Designing a minibinder against a Halomonas AIG2-like protein

A proline lodged in a helix, right beside a phenylalanine, is the most distinctive residue of this site, which lies on a gamma-glutamylcyclotransferase AIG2-like domain-containing protein from Halomonas. The starting binder was a 63-residue chain with two helices and a C-terminal tail. All structures and binding outcomes here came from a prediction model, and none was measured.

Target sequence: MSWYFAYGSNMNEARVHARIGAVRRAVPGVLEGYCLSFNKASQVAGVAHANVVPCVGQRVEGALFELNAEDQILAMDPFEGYPVEYNRHWLPINVDTDVVSAWVYIATAGRVADALKPAREYLDHLLAGEAFLSSDYHRQLAAVEVVDGLDDTALLRLGLSRQSPR

Starting binder: DDDDDKERIKRILLYIYKRLQKIIYILQDNGGDDNDKEIIKILYSLLVFVYNLMRDFFFDFEI

The predicted pose of the binder on its target:
Amino acid sequence: MSWYFAYGSNMNEARVHARIGAVRRAVPGVLEGYCLSFNKASQVAGVAHANVVPCVGQRVEGALFELNAEDQILAMDPFEGYPVEYNRHWLPINVDTDVVSAWVYIATAGRVADALKPAREYLDHLLAGEAFLSSDYHRQLAAVEVVDGLDDTALLRLGLSRQSPR
Amino acid sequence: DDDDDKERIKRILLYIYKRLQKIIYILQDNGGDDNDKEIIKILYSLLVFVYNLMRDFFFDFEI
Repeated sequence: MSWYFAYGSNMNEARVHARIGAVRRAVPGVLEGYCLSFNKASQVAGVAHANVVPCVGQRVEGALFELNAEDQILAMDPFEGYPVEYNRHWLPINVDTDVVSAWVYIATAGRVADALKPAREYLDHLLAGEAFLSSDYHRQLAAVEVVDGLDDTALLRLGLSRQSPR
Repeated sequence: DDDDDKERIKRILLYIYKRLQKIIYILQDNGGDDNDKEIIKILYSLLVFVYNLMRDFFFDFEI
């Protein structure tokens, strides 16, 4: 069976279930040698989605999902704007003392930009994945600078609502 | 009318998108000889084209 590693809004397990259906299990995982970066341009100027970039000696924490079928990842592709917004890469993910290969969505070079920040409502989806994160990582994530006060049109274009995912 | 035609075209484009992504997925899993790599490049370009049509004319893929 294939695996999928989420470091962004899909750390919210309810969001994954709504998007691609049931998964076999979800566990904490770590992507070594990368940094989390909010540098993926969204449909709203100045507002970012999550990305990972090569980053020697650093790591990204997230949710590792065991998929129900080899091709279940295809159901996630439209939600990631594959292949224009993100592409998916087969990468090693650490799970306790083990390593599994998993699909990881990484922003395409044409969608990366400087000086962006995530929407508050988007970051809330990442924080909903608290169970997959160490206390220190979660604390750092909760302190990320955000864009507040987006209007209903902007939130709709981002696929977000004002309601907390909690 | 125009709204019905747009929605039908959107469904057709999404169908084409899903077929292209499935074919690429299968070809990548086969270990990719030189012919497969060339076919994958062509299919990938078509997939990009179809996605951009959906985004530019109809779009709301949520990320």

At the start, the binder's first helix set Tyr17 against that proline, the target's Pro78, and against Tyr82. Further along, the binder's Gln21, Lys22 and Tyr25 gathered around the target's Leu74, with Lys22 forming a salt bridge to Asp71. The second helix covered the target loop from Gly81 to Glu85. In the tail, the binder's Phe61 rested on Pro78, and the terminal Ile63 lay among the target's His49, Glu80, Glu85 and Tyr86.

Each step made one or more swaps in the incumbent, meaning the best design up to that point, and was judged against it.

Step 1. Y25D ranked lower than the starting design. Tyr25, on the binder's first helix, had lain against the target's Asp71 and Leu74 and hydrogen-bonded to the backbone of Glu70. Asp25 held no lasting contact with the target. A short carboxylate probably suited this spot poorly, since it could not cover Leu74 and brought negative charge toward two acidic residues. The swap was dropped.

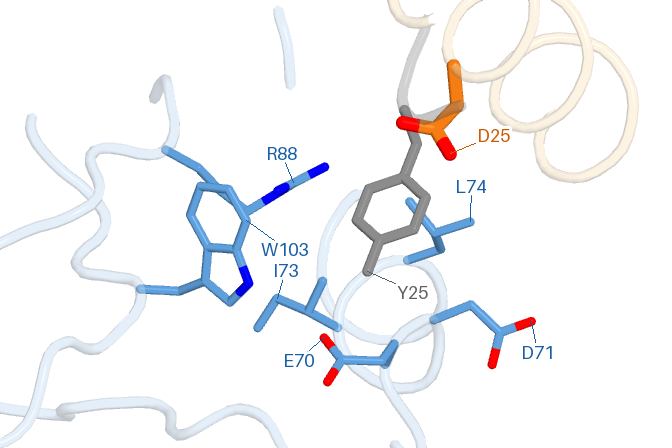
Y25D near the target's Glu70, Asp71 and Leu74, with the old side chain in gray, the new one in orange and target residues in blue. In every panel, a dashed line is a polar contact in that particular model; a bond that most other predictions lack is treated as absent in the text.

Step 2. L47R+E62D was more likely to bind, by the model. In the tail, Glu62 had only rested against the target's Gly159. The binder shifted its pose, and Asp62 formed salt bridges with the target's Arg15 and Arg19, hydrogen-bonded to Ser9 and sat against His49 and Tyr122. On the second helix, Arg47 kept the contact that Leu47 had made with Pro83 but gave up Tyr82. The first helix lost hydrogen bonds to the target's backbone while gaining contacts with Ala75, Pro78 and Phe79. A carboxylate between arginines is an appealing explanation, but the swaps arrived together and neither could claim the credit. Both were carried forward.

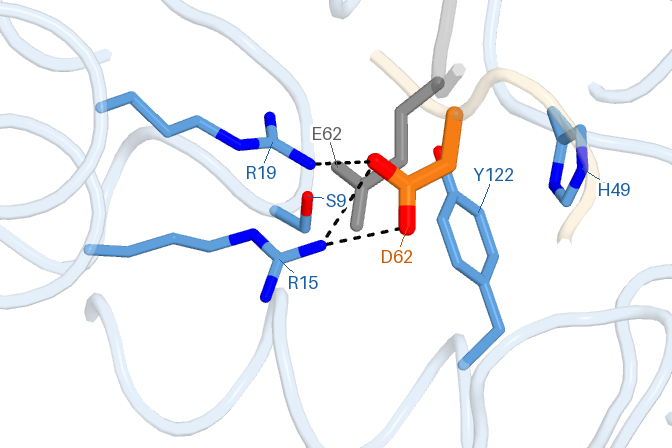
E62D among the target's Ser9, Arg15, Arg19, His49 and Tyr122, with the old binder laid onto the new pose.

Step 3. D62T ranked far lower, and the model could no longer place the binder with confidence. That left no reliable new contacts to compare with those of Asp62. Threonine is neutral and branches close to the backbone, so its lone hydroxyl was probably a poor stand-in for a group that had engaged the target's Ser9, Arg15 and Arg19 together. Asp62 stayed.

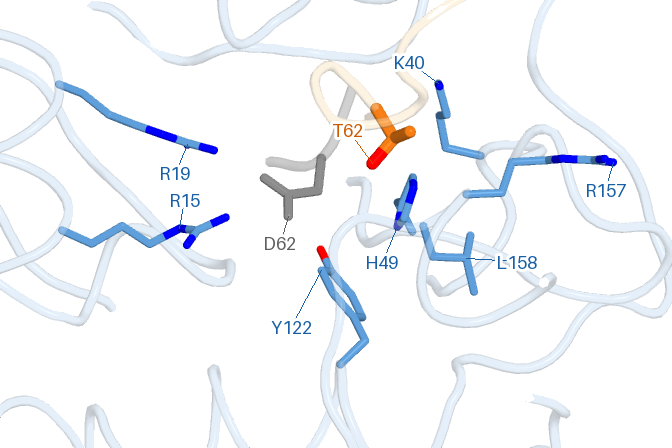
D62T near the target's Arg15, Arg19 and His49, with the variant laid onto the earlier design's pose.

Step 4. With I63A, the design was expected to be a stronger binder. In the shifted pose, the binder's terminal isoleucine had pressed against the target's Tyr7, Ala50, Glu80, Tyr86 and Tyr105, while its backbone hydrogen-bonded to Ser9 and Tyr122. Alanine retained only Tyr7 and Tyr86 as packing partners, but it preserved those hydrogen bonds and added one from its backbone to Tyr86. A smaller side chain may have let the end of the chain settle more comfortably among these polar groups. This became the incumbent.

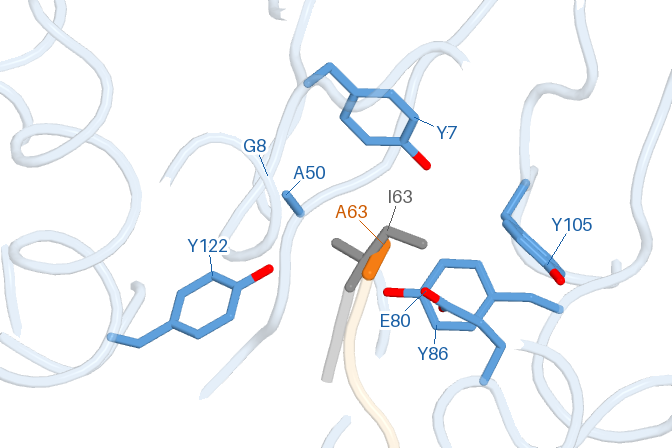
I63A beside the target's Tyr7, Ala50, Glu80, Tyr86, Tyr105 and Tyr122.

Step 5. F61H left the design much less likely to bind, by the model. Phe61, in the binder's tail, had lain along the target's Pro78, Phe79, Glu80, Gly81 and Glu85, with its backbone hydrogen-bonded to Lys40. Histidine kept most of this, trading the packing on Pro78 for a hydrogen bond to that residue's backbone. So small a change in contacts hardly explained so large a drop, though a polar ring may have been costly to bury there. The incumbent stood.

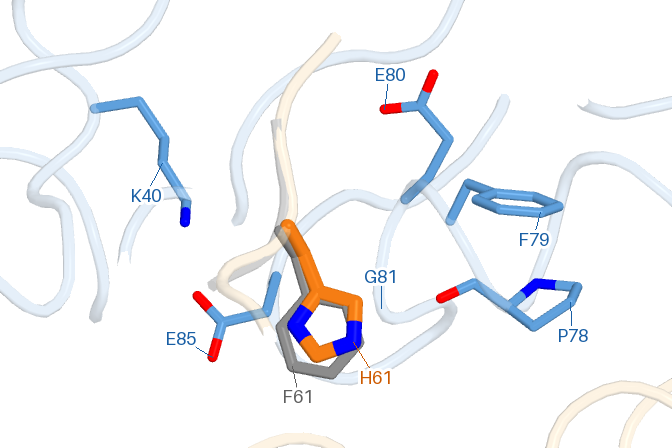
F61H beside the target's Lys40, Pro78, Phe79, Gly81 and Glu85.

Step 6. F61L also ranked far below the incumbent. Of the target residues that the phenyl ring had touched, leucine reached only Phe79, and the backbone hydrogen bond to Lys40 disappeared. Histidine had offered a flat ring with less nonpolar surface, and leucine offered nonpolar surface without a ring. Together they suggested that this part of the target favored both properties at once, and Phe61 was retained.

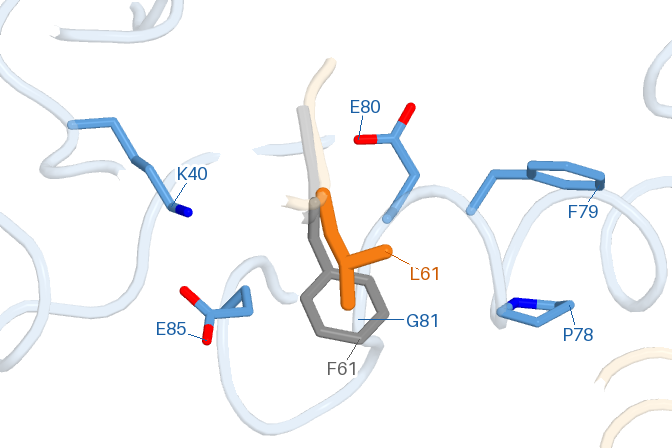
F61L with the target's Lys40, the stretch from Pro78 to Gly81, and Glu85.

Step 7. The model expected Y25L+Y51M to be a much weaker binder. On the first helix, Leu25 still met the target's Leu74 but no longer Asp71. On the second, Tyr51 had rested on Gly81, Val84 and Glu85 and hydrogen-bonded to Glu85 and Arg111. Methionine kept Gly81 and Val84 but, lacking a hydroxyl, made neither bond. The binder's Asp60 also lost a backbone hydrogen bond to the target's Arg157. This step alone could not divide the blame, and neither swap was kept.

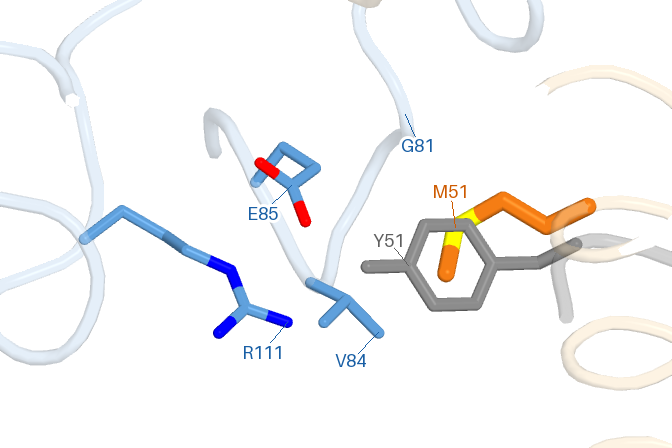
Y51M near the target's Gly81, Val84, Glu85 and Arg111.

Step 8. Y25L by itself ranked about level with the incumbent. Leucine only grazed the target's Leu74, where tyrosine had covered both Leu74 and Asp71, and the binder's Lys22 picked up a contact with Leu74. Position 25 therefore seemed to accept an uncharged, fairly bulky residue without needing a ring. The result also pointed to Y51M as the likely cause of the previous drop. With nothing gained, Tyr25 remained.

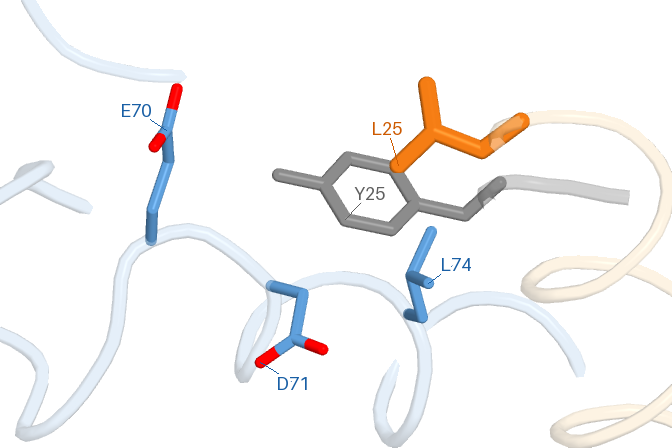
Y25L next to the target's Glu70, Asp71 and Leu74.

Step 9. D62N was about as likely to bind as the incumbent, by the model. Asparagine replaced the salt bridges to the target's Arg15 and Arg19 with hydrogen bonds, kept Ser9, His49 and Tyr122, and added bonds to the backbones of Phe79 and Leu158. The negative charge was apparently dispensable. Set beside the threonine result, this suggested that the pocket favored the shape and hydrogen-bonding reach shared by aspartate and asparagine. The incumbent kept Asp62.

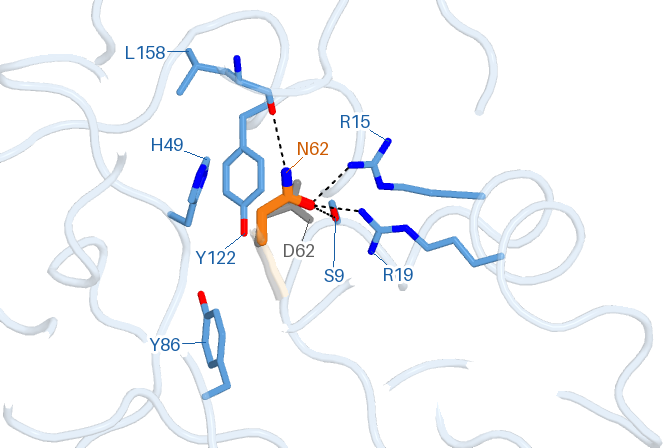
D62N among the target's Ser9, Arg15, Arg19, His49, Tyr122 and Leu158.

Step 10. R47I ranked far lower. Arg47, on the binder's second helix, had lain against the target's Pro83, whereas isoleucine only brushed Tyr82 and Pro83. Arginine's long, flexible chain may have reached the proline more easily, and its charge may have suited a site rich in acidic residues. It formed no salt bridge, however, and the contacts did not account for the size of the loss. The swap was discarded.

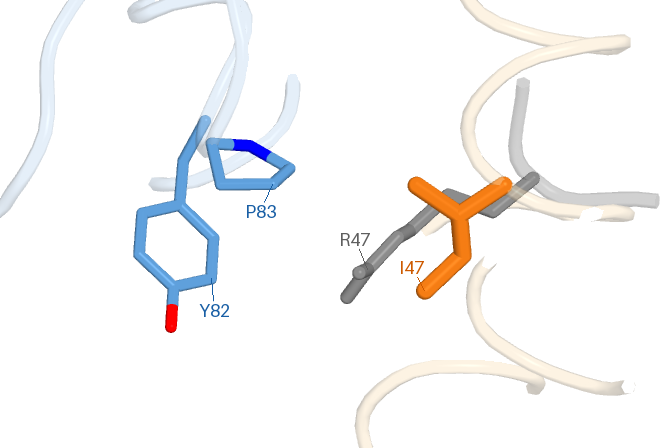
R47I beside the target's Tyr82 and Pro83.

Step 11. Y17I+R47P was far less likely to bind, by the model, which found no dependable placement for it. The binder's Tyr17 had covered the target's Pro78 and hydrogen-bonded to the backbone of Tyr82, a bond that isoleucine's side chain cannot make. Proline at 47 removed the arginine that lay on Pro83 and probably disturbed the second helix as well. Either swap could have been enough, and both were dropped.

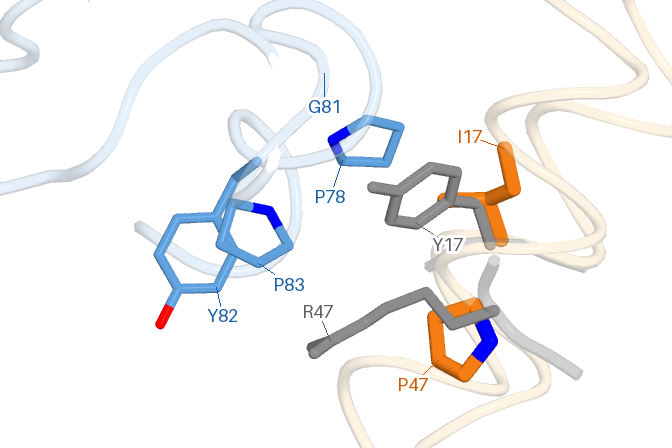
Y17I+R47P near the target's Pro78, Gly81, Tyr82 and Pro83, with the variant laid onto the earlier design's pose.

Step 12. K22E+F61L was expected to be a much weaker binder than the incumbent. Reversing the charge at 22 broke the first helix's salt bridge to the target's Asp71 and left Glu22 resting on Leu74. Leu61 touched Phe79 and Gly81, and its backbone bonded to His49 instead of Lys40. Its tail neighbors Asp60 and Ala63 lost hydrogen bonds to the target's His49 and Tyr86, respectively. Since F61L had caused a large drop alone, the effect of K22E could not be read here. Neither was adopted.

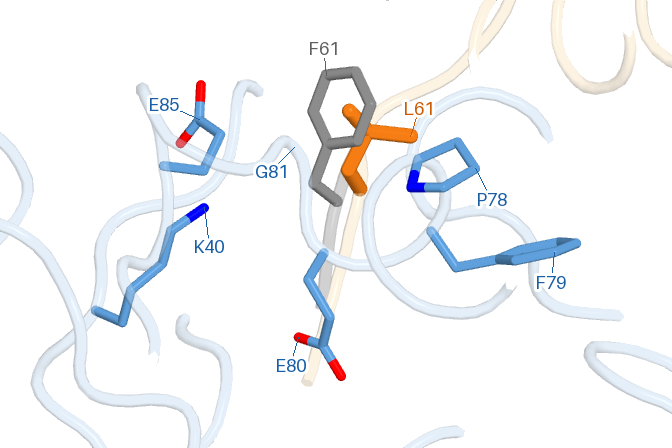
F61L near the target's Lys40, Phe79, Gly81 and Glu85.

Step 13. R47E+D62N fell far down the ranking, with no trustworthy pose from which to read contacts. Asparagine at 62 had been tolerated alone, so suspicion fell on the glutamate that replaced the binder's Arg47 beside the target's Pro83. A shorter, negative side chain may have been unwelcome near a loop that also carries Glu80 and Glu85, although a joint effect of the swaps remained possible. The incumbent was unchanged.

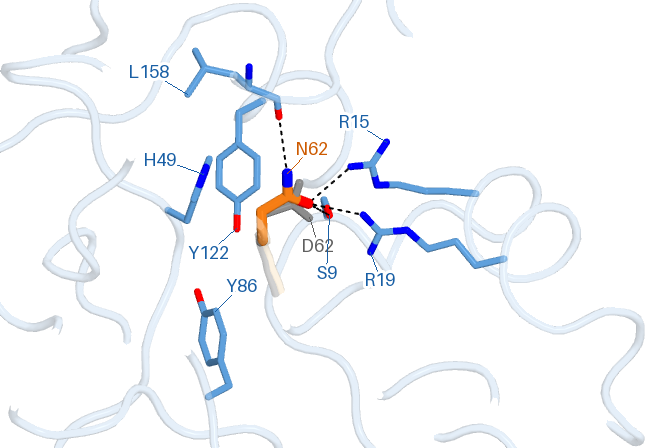
D62N with the target's Ser9, Arg15, Arg19, His49 and Tyr122.

Step 14. L14R+F59V ranked higher. On the first helix, Arg14 lay against the target's Pro78 and Phe79 just as Leu14 had, presumably using the nonpolar part of its side chain. In the tail, Phe59 had only skimmed the target's Gln43 and Arg157, while Val59 hydrogen-bonded to Gln43 through its backbone. The binder's Phe58 also came to rest on Arg157, and Tyr51 lost touch with Gly81. Shedding an underused ring may have helped the tail settle, but neither swap was tested alone. Both entered the incumbent.

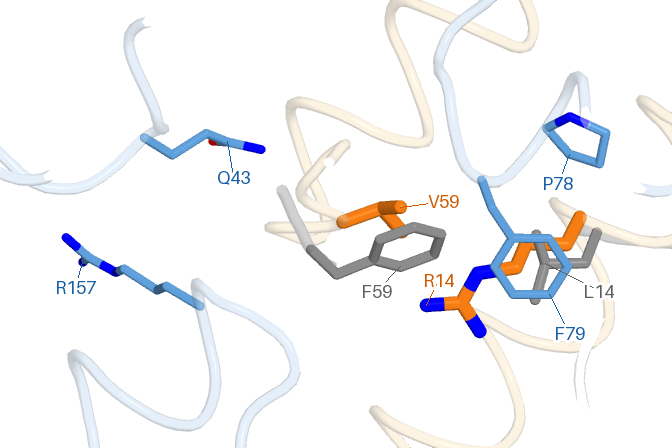
L14R+F59V with the target's Pro78, Phe79, Gln43 and Arg157.

Step 15. K18E+F58D made no real difference to the ranking. On the first helix, Glu18 touched the target's Ala75 as lysine had, despite the opposite charge. In the tail, Asp58 kept the contact that Phe58 had made with Arg157 and added a salt bridge to it. That bridge brought no net benefit, either because it was worth little or because the other swap offset it. The pair was not carried forward.

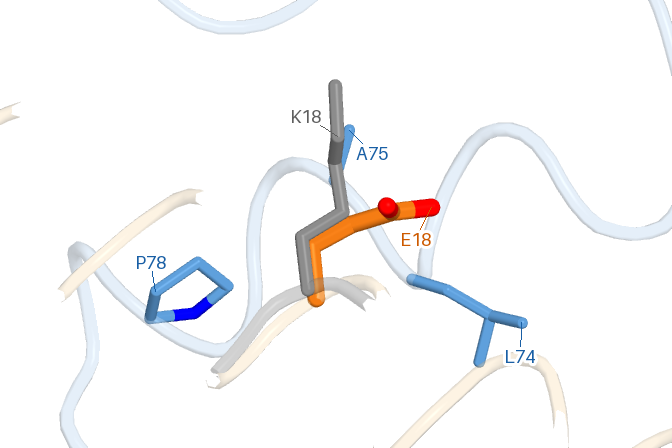
K18E near the target's Leu74, Ala75 and Pro78.

Step 16. K22R+F58D was less likely to bind, by the model. Arg22 preserved the salt bridge that Lys22 had made to the target's Asp71, and Asp58 again paired with Arg157. The only contact lost was between the binder's Asp60 and the target's Ser42, which did little to explain the drop. Because F58D was never tried alone, the loss could not be pinned on either swap, and the incumbent held.

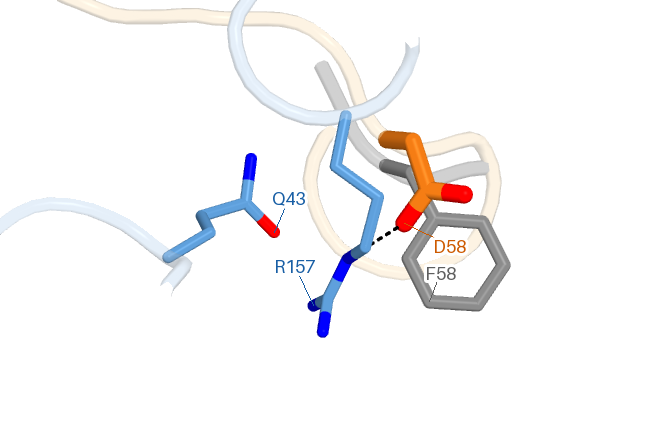
F58D beside the target's Gln43 and Arg157.

The best design overall was the one from step 14, carrying L14R+L47R+F59V+E62D+I63A. It ranked far above the start, and the model was confident in its interface.

Final binder: DDDDDKERIKRILRYIYKRLQKIIYILQDNGGDDNDKEIIKILYSLRVFVYNLMRDFFVDFDA

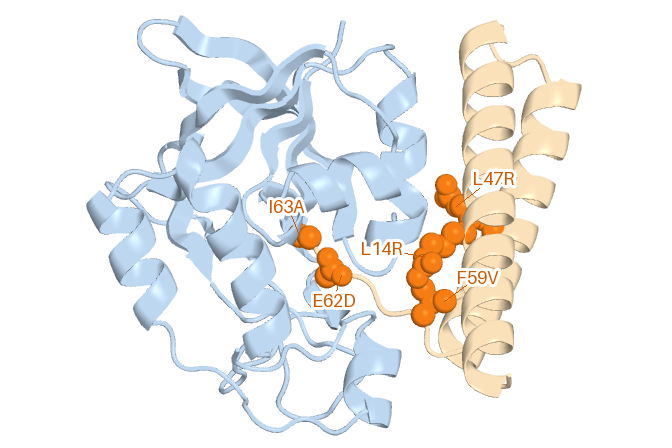
The whole final complex, with the target in pale blue, the binder in pale orange and the side chains that differ from the start as orange spheres.

For this target, the predictions favored a binder whose tail fitted closely. That meant phenylalanine at 61 along the target's Phe79 to Gly81, and aspartate or asparagine at 62 against Ser9, Arg15 and Arg19. It also meant a small residue at 63, with its backbone bonded to Ser9, Tyr86 and Tyr122. Histidine or leucine at 61 and threonine at 62 were the swaps to avoid.

On the binder's helices, the predictions favored arginine at 47 over the target's Pro83, where every design that replaced it ranked far lower. They also favored tyrosine at 51, bonded to Glu85 and Arg111, over methionine, and tyrosine or leucine at 25 over aspartate. Tyr17 on the target's Pro78 and Lys22 opposite Asp71 looked worth keeping, though neither was tested alone, and Arg14 and Val59 were supported only as a pair. An extra salt bridge to the target's Arg157 gave no predicted gain in either design that had it.